How can a binder grip a surface where acidic side chains, which favor water, sit beside a nonpolar patch, which favors burial? This is the problem posed by a site on the UPF0235 protein CU100_00970 from Phyllobacterium.

Target: MALWFREELDGIILFVRLTPRSAKDAIKGIKAAESGRYHLQVRVRAVPEDGKANLALVRLLSKWLDVAVRDMTIVSGATSRLKHIKISGDAEELALKLAALAPPET

Starting nanobody: EVQLVESGGGLVQTGGSLRLSCTASGSFDDIKTMGWYRQVPGTQYELVAGILSEDRIKYEDSVKGRFTISRDNAKNTLYLQMNSLKPEDTGMYYCAGLLKDRGFVSWGQGTQVTVSS

The predicted pose of the binder on its target:
């Protein structure tokens, strides 16, 4: 199992690799980066200009996690494909919701 | 590390009951947060019920009042008592547990629940 988010006192930090200009918005599982850190792979149709891809990312995660957009902040990597997103809320409840995004392969 | 095995699924009529069990091969002491999830084939997984620290419990709105989640740490077992079952409760049910401070998720193989009218 891979560590692709971190619990904090008032929420979680989610590690994401965003691919813009994709055919459809999708969450594609977990992949390792060179640093040994793991990221949730997310694809969005939006272009990577003027924050459009970042907004699409946050809206997609908001829909899948049932968490308000206002409770999500990109805290690192605003202009990078590798991003850290702070999601505010009950860290344990958020962790349970995140688990549904990475079910095991059989 | 920790393996989870679900059991207790089956075919039941509308209004019936089932009790699901999820037993861990290792100690629950390292798993602080656990939940039951379900999937209808071709759809995404959804959290049905979760048990958090300090006896906090979360239910998906459609199951409130009908399902009860509980755990027995001495038996390393998580339970889901499902009452007043409806056809829309049909699906593959999975348990999952999160290791503290690791973001690690252990998933079971699933147990099928089918509710007929």

All structures and binding effects here come from computation, not from experiment. Numbering is sequential along each chain, without an antibody scheme. Each step edits the reference, meaning the best binder so far.

Problem: Binder Leu52 in CDR2 rests on target Glu92, Glu93 and Leu96, Arg56 forms salt bridges with target Asp90 and Glu92, and Leu98 in CDR3 grazes target Phe5, Glu7 and Ala95. Are Leu52Lys, Arg56Glu and Leu98Phe bad news for binding?

Solution: Yes, predicted binding is far worse, and no reliable pose emerges. Glutamate facing two acids plausibly causes repulsion, though the edits cannot be separated.

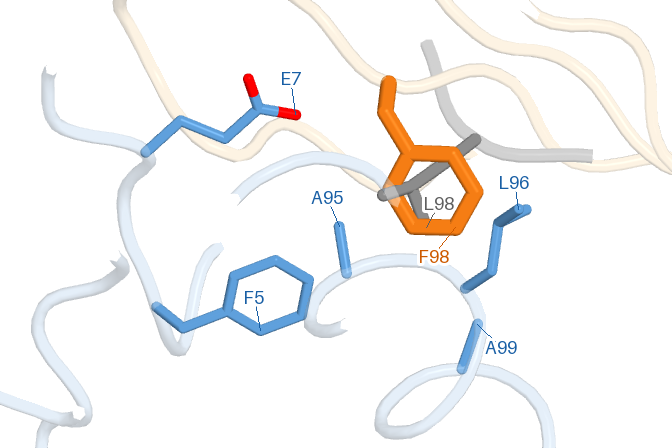
Leu98Phe, with the old side chain gray, the new one orange, and target residues including Phe5, Glu7 and Ala95 blue. Throughout, dashed lines are the polar contacts of just the one model drawn; some don't hold up in repeat predictions, and the text doesn't count them.

Problem: Next to binder Leu52, Ser53 hydrogen-bonds to target Glu92 through backbone and side chain, while Gly103 in CDR3 brushes target Leu3. With Leu52Lys, Ser53Gly and Gly103Asp, is binding increased, decreased or unchanged?

Solution: Greatly decreased, by prediction. The binder cannot be placed with confidence, so blaming the lost serine hydroxyl would be a guess.

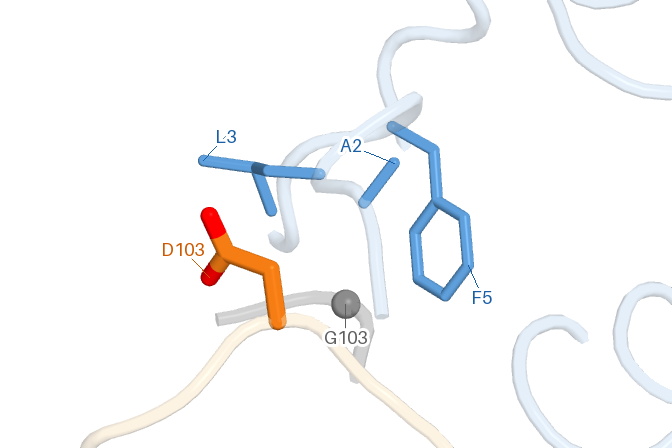
Gly103Asp, laid onto the reference pose, near target Ala2, Leu3 and Phe5.

Problem: Binder Gly35 in CDR1 just reaches target Leu96, also a partner of binder Leu52. After Gly35Ser, Leu52Phe and Leu98Glu, does binding go down?

Solution: Yes, computed binding falls steeply, with no dependable pose. Crowding around target Leu96 and a new acid near target Glu7 are possible causes.

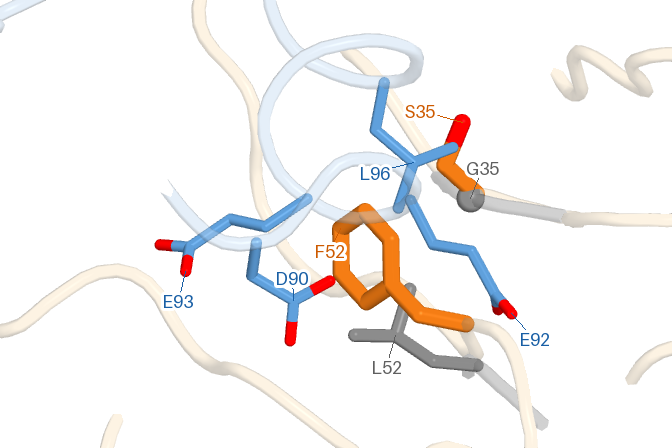
Leu52Phe and Gly35Ser, laid onto the reference pose, near target Glu92, Glu93 and Leu96.

Problem: Binder Val105 in CDR3 skims target Met1. Would Val105Leu bind any differently from the reference?

Solution: No, essentially no differently in the model. Leucine finds no lasting partner, so its extra carbon apparently adds nothing. The starting design remains the reference.

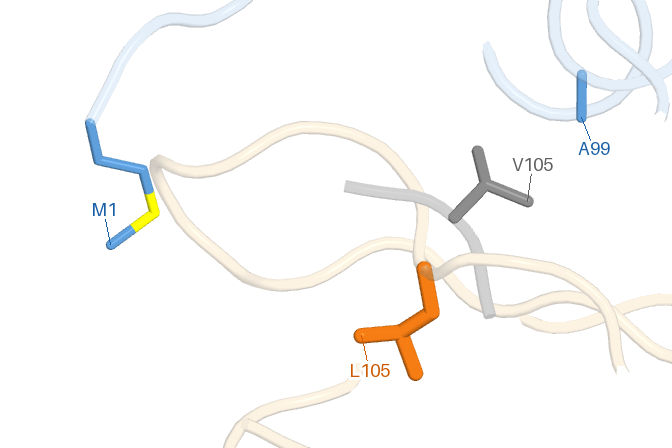
Val105Leu near target Met1 and Ala99.

Problem: Binder Arg56 pairs with target Asp90 and Glu92, while in CDR3 Phe104 lies against target Met1 and Ser106 grazes it. In what direction, if any, would Arg56His, Phe104Tyr and Ser106Ala move binding?

Solution: Sharply downward, as modelled. Tyr104 keeps target Met1, but His56 and Ala106 hold nothing steadily. Target Glu92 gains a salt bridge from binder Lys32 and loses its hydrogen bond from binder Thr33. Histidine, shorter and mostly neutral, probably cannot stand in for arginine.

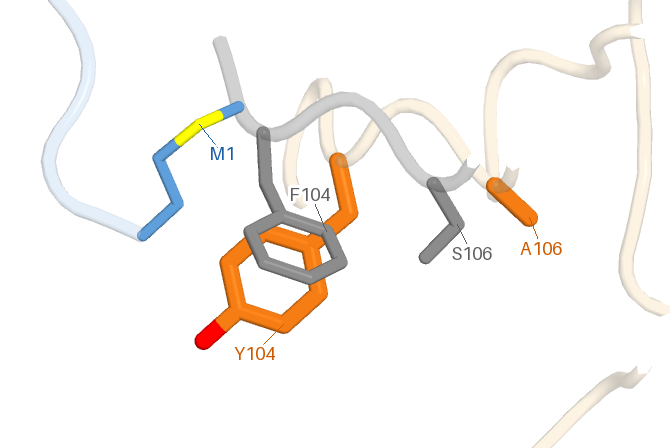
Phe104Tyr and Ser106Ala beside target Met1.

Problem: Binder Glu54 in CDR2 and Lys100 in CDR3 have no steady partners, and Phe104 touches target Met1. Is this binder improved by Glu54Tyr, Lys100Phe and Phe104Thr?

Solution: It appears so; predicted binding rises, and all three edits enter the reference. Tyr54 stays unengaged, Thr104 keeps target Met1, and Phe100 settles against target Glu7 and Ala95. Binder Gly103 and Val105 gain backbone hydrogen bonds to target Leu3 and Met1, respectively. Both ring packing and backbone pairing may help, but no single edit can be credited.

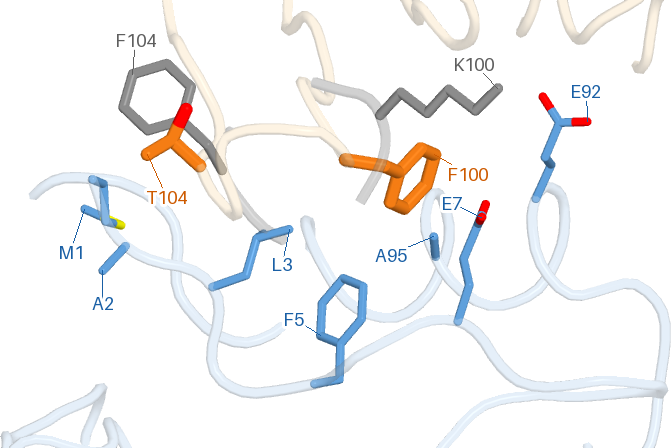
Phe104Thr and Lys100Phe with target Met1, Leu3, Glu7 and Ala95.

Problem: Binder Leu52 covers target Glu92 and Leu96, Ser53 bonds to that glutamate, and Val105 holds target Met1 and Leu3. Are Leu52Gln, Ser53Arg and Val105Phe bad news?

Solution: Yes, computed binding weakens. Arg53 bridges target Glu7 and Glu92, and Phe105 reaches a patch including target Trp4 and Phe5. However, Gln52 leaves target Leu96, binder Arg56 loses target Glu92, and binder Gly103 loses its bond to target Leu3. These losses seem to outweigh the gains.

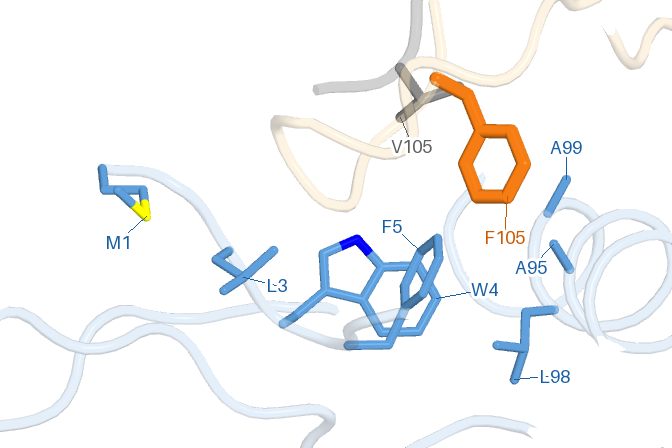
Val105Phe among target Trp4, Phe5, Ala95, Leu98 and Ala99.

Problem: Binder Ser53 bonds to target Glu92, Phe100 meets target Glu7 and Ala95, and Thr104 touches target Met1. Do Ser53Asp, Phe100Gly and Thr104Ile leave binding increased, decreased or unchanged?

Solution: Heavily decreased, in the prediction. Asp53 and Gly100 lose their hold, and Ile104 only brushes target Met1 and Ala2. Acid facing acid and the missing ring likely both hurt.

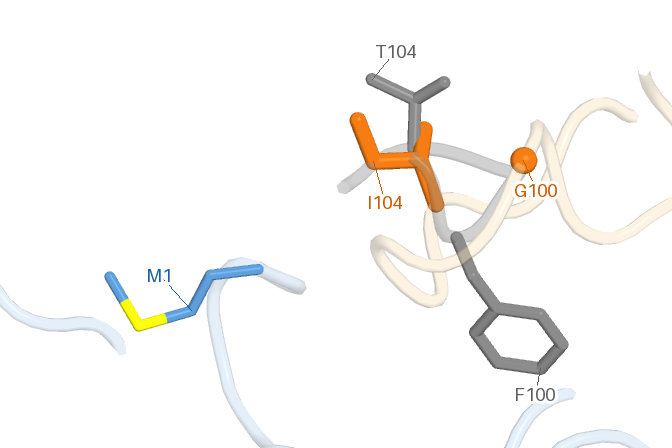
Phe100Gly and Thr104Ile with target Met1, the old binder laid onto the new pose.

Problem: Binder Gly103 pairs backbone to backbone with target Leu3. After Gly103Val, does binding go down?

Solution: Yes, modelled binding drops a long way. Valine contacts target Ala2 and Phe5, but the backbone bond disappears and binder Phe100 leaves target Ala95. The loop may need glycine's small size or flexibility.

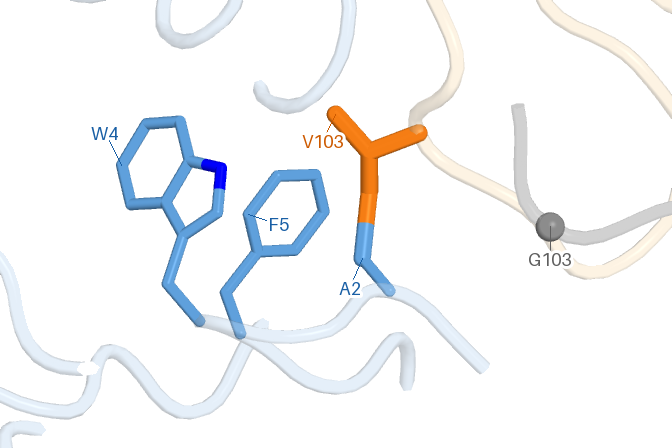
Gly103Val with target Ala2, Trp4 and Phe5, the old binder laid onto the new pose.

Problem: Binder Thr104 leans on target Met1. Would Thr104Ile bind any differently?

Solution: Yes, more weakly, by prediction. Isoleucine keeps that contact, but its neighbor Val105 lets go of target Met1 and Leu3. The larger, nonpolar side chain perhaps changes how the loop sits.

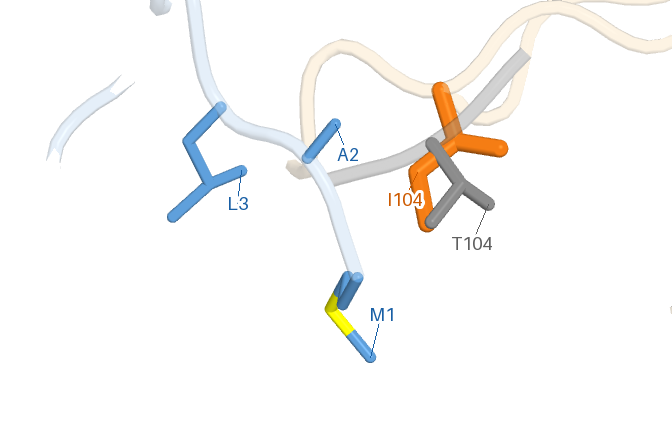
Thr104Ile near target Met1, Ala2 and Leu3.

Problem: Binder Leu52 spans target Glu92 and Leu96. In what direction, if any, would Leu52Phe alone move binding?

Solution: Downward, as computed. The ring touches both residues and target Glu93, but the pose shifts, and binder Thr33 and Tyr37 lose their hydrogen bonds to target Glu92 and Leu96. Phenylalanine seems too bulky here.

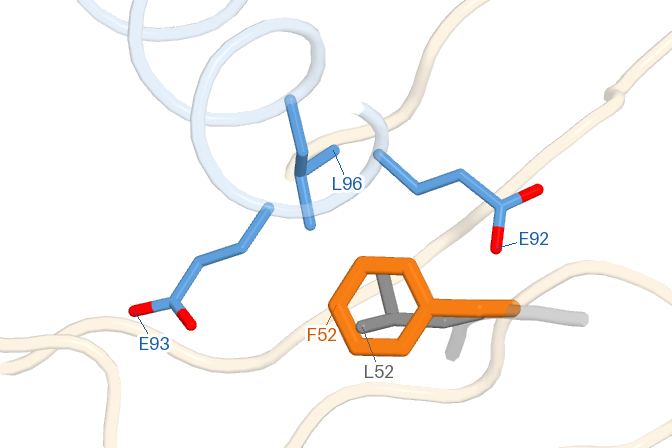
Leu52Phe with target Glu92, Glu93 and Leu96.

Problem: Binder Thr33 in CDR1 hydrogen-bonds to target Glu92 and rests on target Leu96. Is the binder improved by Thr33His?

Solution: It appears not; predicted binding worsens. Histidine contacts both and bonds to target Glu7, while binder Phe100 loses target Ala95. The larger side chain may disturb nearby packing.

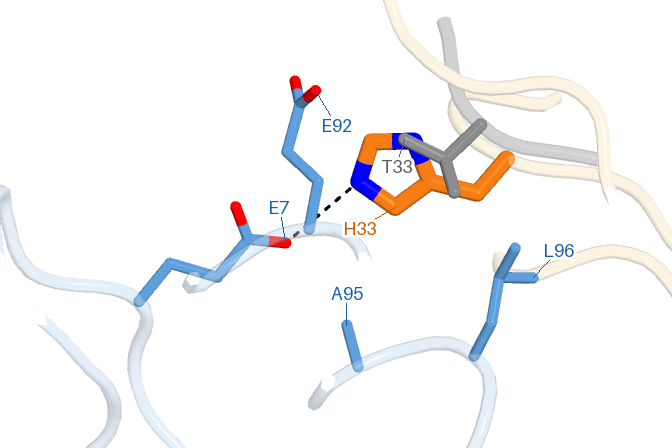
Thr33His with target Glu7, Glu92, Ala95 and Leu96.

Problem: Binder Gly103 holds target Leu3 through its backbone. Is Gly103Arg bad news?

Solution: Yes, weaker binding is expected. Arginine finds no stable partner, and binder Phe100 comes off target Glu7 and Ala95. As with valine, adding a side chain seems to unseat the loop.

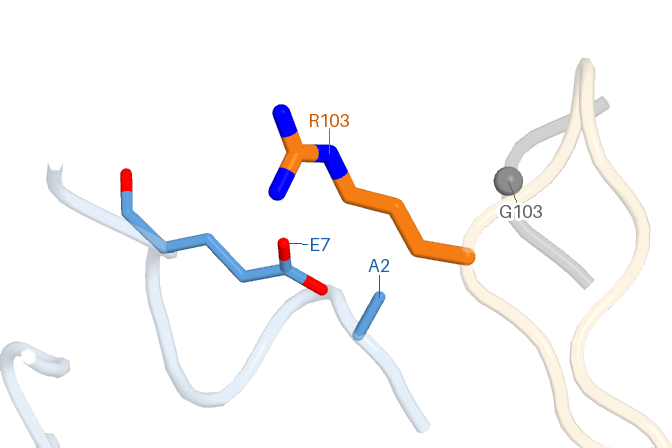
Gly103Arg with target Ala2 and Glu7, the old binder laid onto the new pose.

Problem: Binder Gly35 grazes target Leu96, Leu98 sits on target Phe5, Ala95 and Leu96, and Phe100 meets target Glu7 and Ala95. With Gly35Asn, Leu98Ala and Phe100Trp, is binding increased, decreased or unchanged?

Solution: Greatly decreased in the model, with no trustworthy pose. Alanine might leave a hollow while the larger residues crowd the interface, but there are no contacts to check.

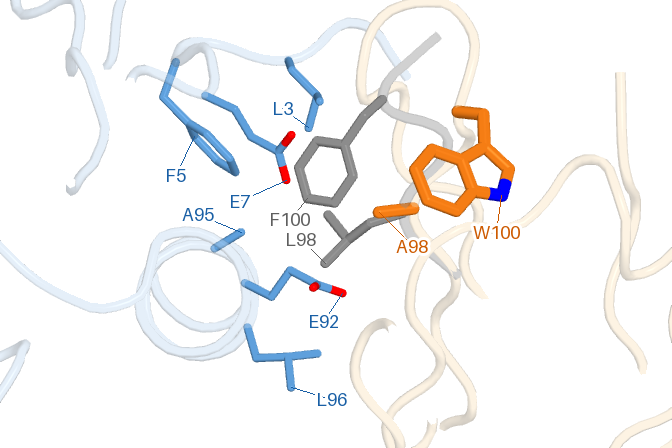
Leu98Ala and Phe100Trp, laid onto the reference pose, near target Phe5, Glu7, Ala95 and Leu96.

Problem: Binder Leu52 lies across target Glu92 and Leu96. After Leu52Ser, does binding go down?

Solution: Yes, it is predicted to fall. Serine hydrogen-bonds to the glutamate but no longer reaches the leucine. The polar bond apparently does not repay the lost hydrophobic contact.

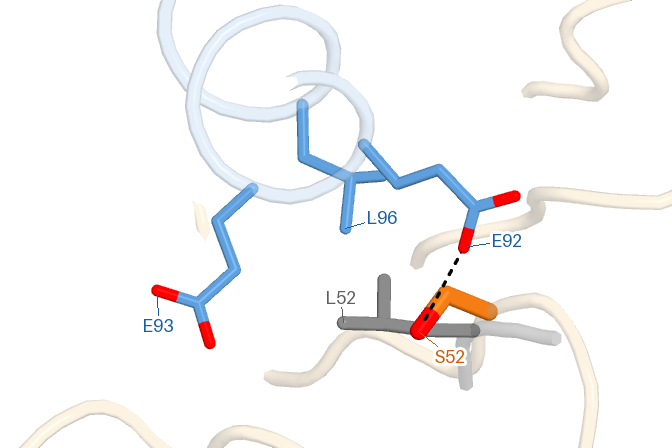
Leu52Ser with target Glu92, Glu93 and Leu96.

Problem: Binder Leu98 nestles against target Phe5, Ala95 and Leu96. Would Leu98Ile bind any differently?

Solution: Yes, more strongly, as computed, and the edit joins the reference. Isoleucine keeps the same partners. Binder Lys32 gains a salt bridge to target Glu7 and, with binder Thr33, packs against target Glu92, although the backbone bonds to target Met1 and Leu3 go. Branching nearer the backbone may reseat the loops, but isoleucine's own contacts do not explain the gain.

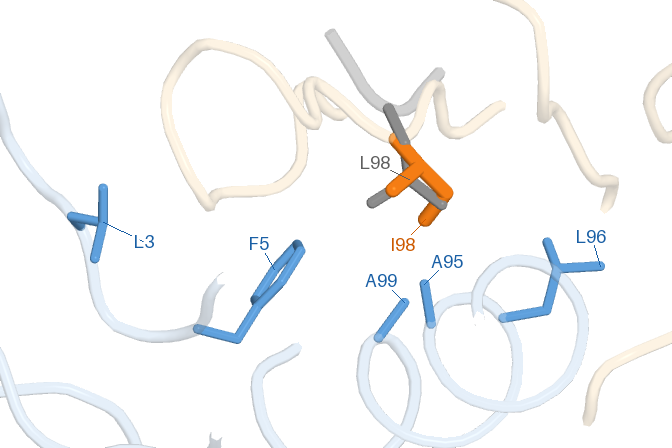
Leu98Ile with target Phe5, Ala95 and Leu96.

Problem: Binder Gly35 brushes target Leu96, Leu52 covers target Glu92 and Leu96, and Lys58 in CDR2 forms a salt bridge with target Glu93. Which way, if any, would Gly35Ser, Leu52Lys and Lys58Leu move binding?

Solution: Far downward, by prediction. Lys52 bridges target Asp90 and Glu93 but abandons target Leu96, which Ser35 only grazes. Leu58 touches target Glu93 without pairing charges. The new salt bridges probably cannot cover both losses.

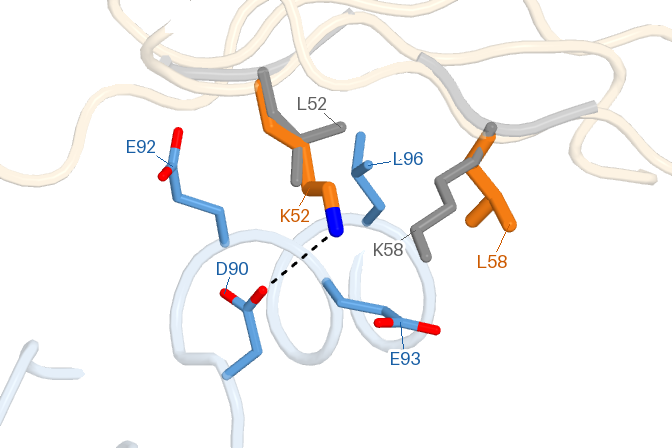
Leu52Lys and Lys58Leu with target Asp90, Glu92, Glu93 and Leu96.

Problem: Binder Thr33 contacts target Glu92 and Leu96, hydrogen-bonding to the former. Is the binder improved by Thr33Pro?

Solution: It appears not; predicted binding stays about level, and the reference stands. Proline keeps both contacts without the hydrogen bond. Binder Lys32 loses its salt bridge, while the backbone bonds to target Met1 and Leu3 return, perhaps in compensation.

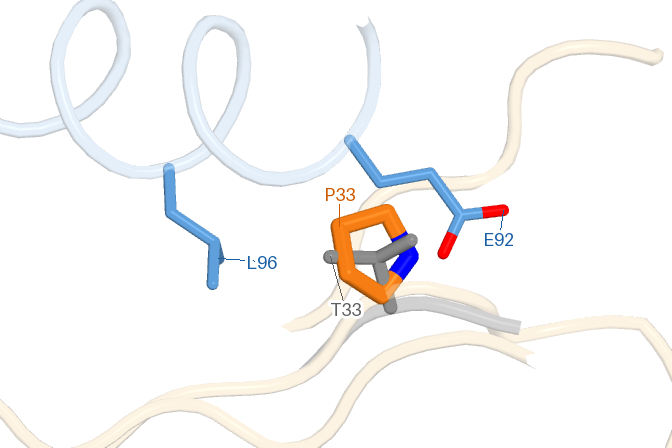
Thr33Pro with target Glu92 and Leu96.

The best design carries Glu54Tyr, Leu98Ile, Lys100Phe and Phe104Thr, and is predicted to bind far better than the start, with a confidently modelled interface.

Final nanobody: EVQLVESGGGLVQTGGSLRLSCTASGSFDDIKTMGWYRQVPGTQYELVAGILSYDRIKYEDSVKGRFTISRDNAKNTLYLQMNSLKPEDTGMYYCAGILFDRGTVSWGQGTQVTVSS

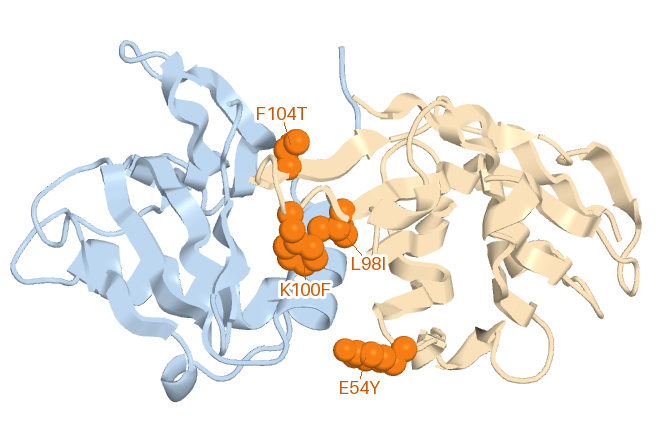
The final complex, with the target pale blue, the binder pale orange, and side chains that differ from the start as orange spheres.

The predictions favor closely fitted nonpolar side chains over target Phe5, Ala95 and Leu96, supplied by binder Leu52, Ile98 and Phe100. Framework residues Tyr37, Leu47 and Trp107, never edited here, extend that surface. Around it, the favored binder meets the target's acids with positive Lys32, Arg56 and Lys58 and the hydroxyl of Ser53, though none of these is tested alone. It also has a compact residue at position 33, threonine rather than isoleucine at 104, and glycine at 103, whose backbone ends up bonded to target Trp4 and Phe5.

The predictions disfavor larger or polar replacements for binder Leu52, a side chain at 103 and, judging from combined edits, new acids facing the target's own. They also weigh against adding polar contacts at the cost of packing against target Leu96.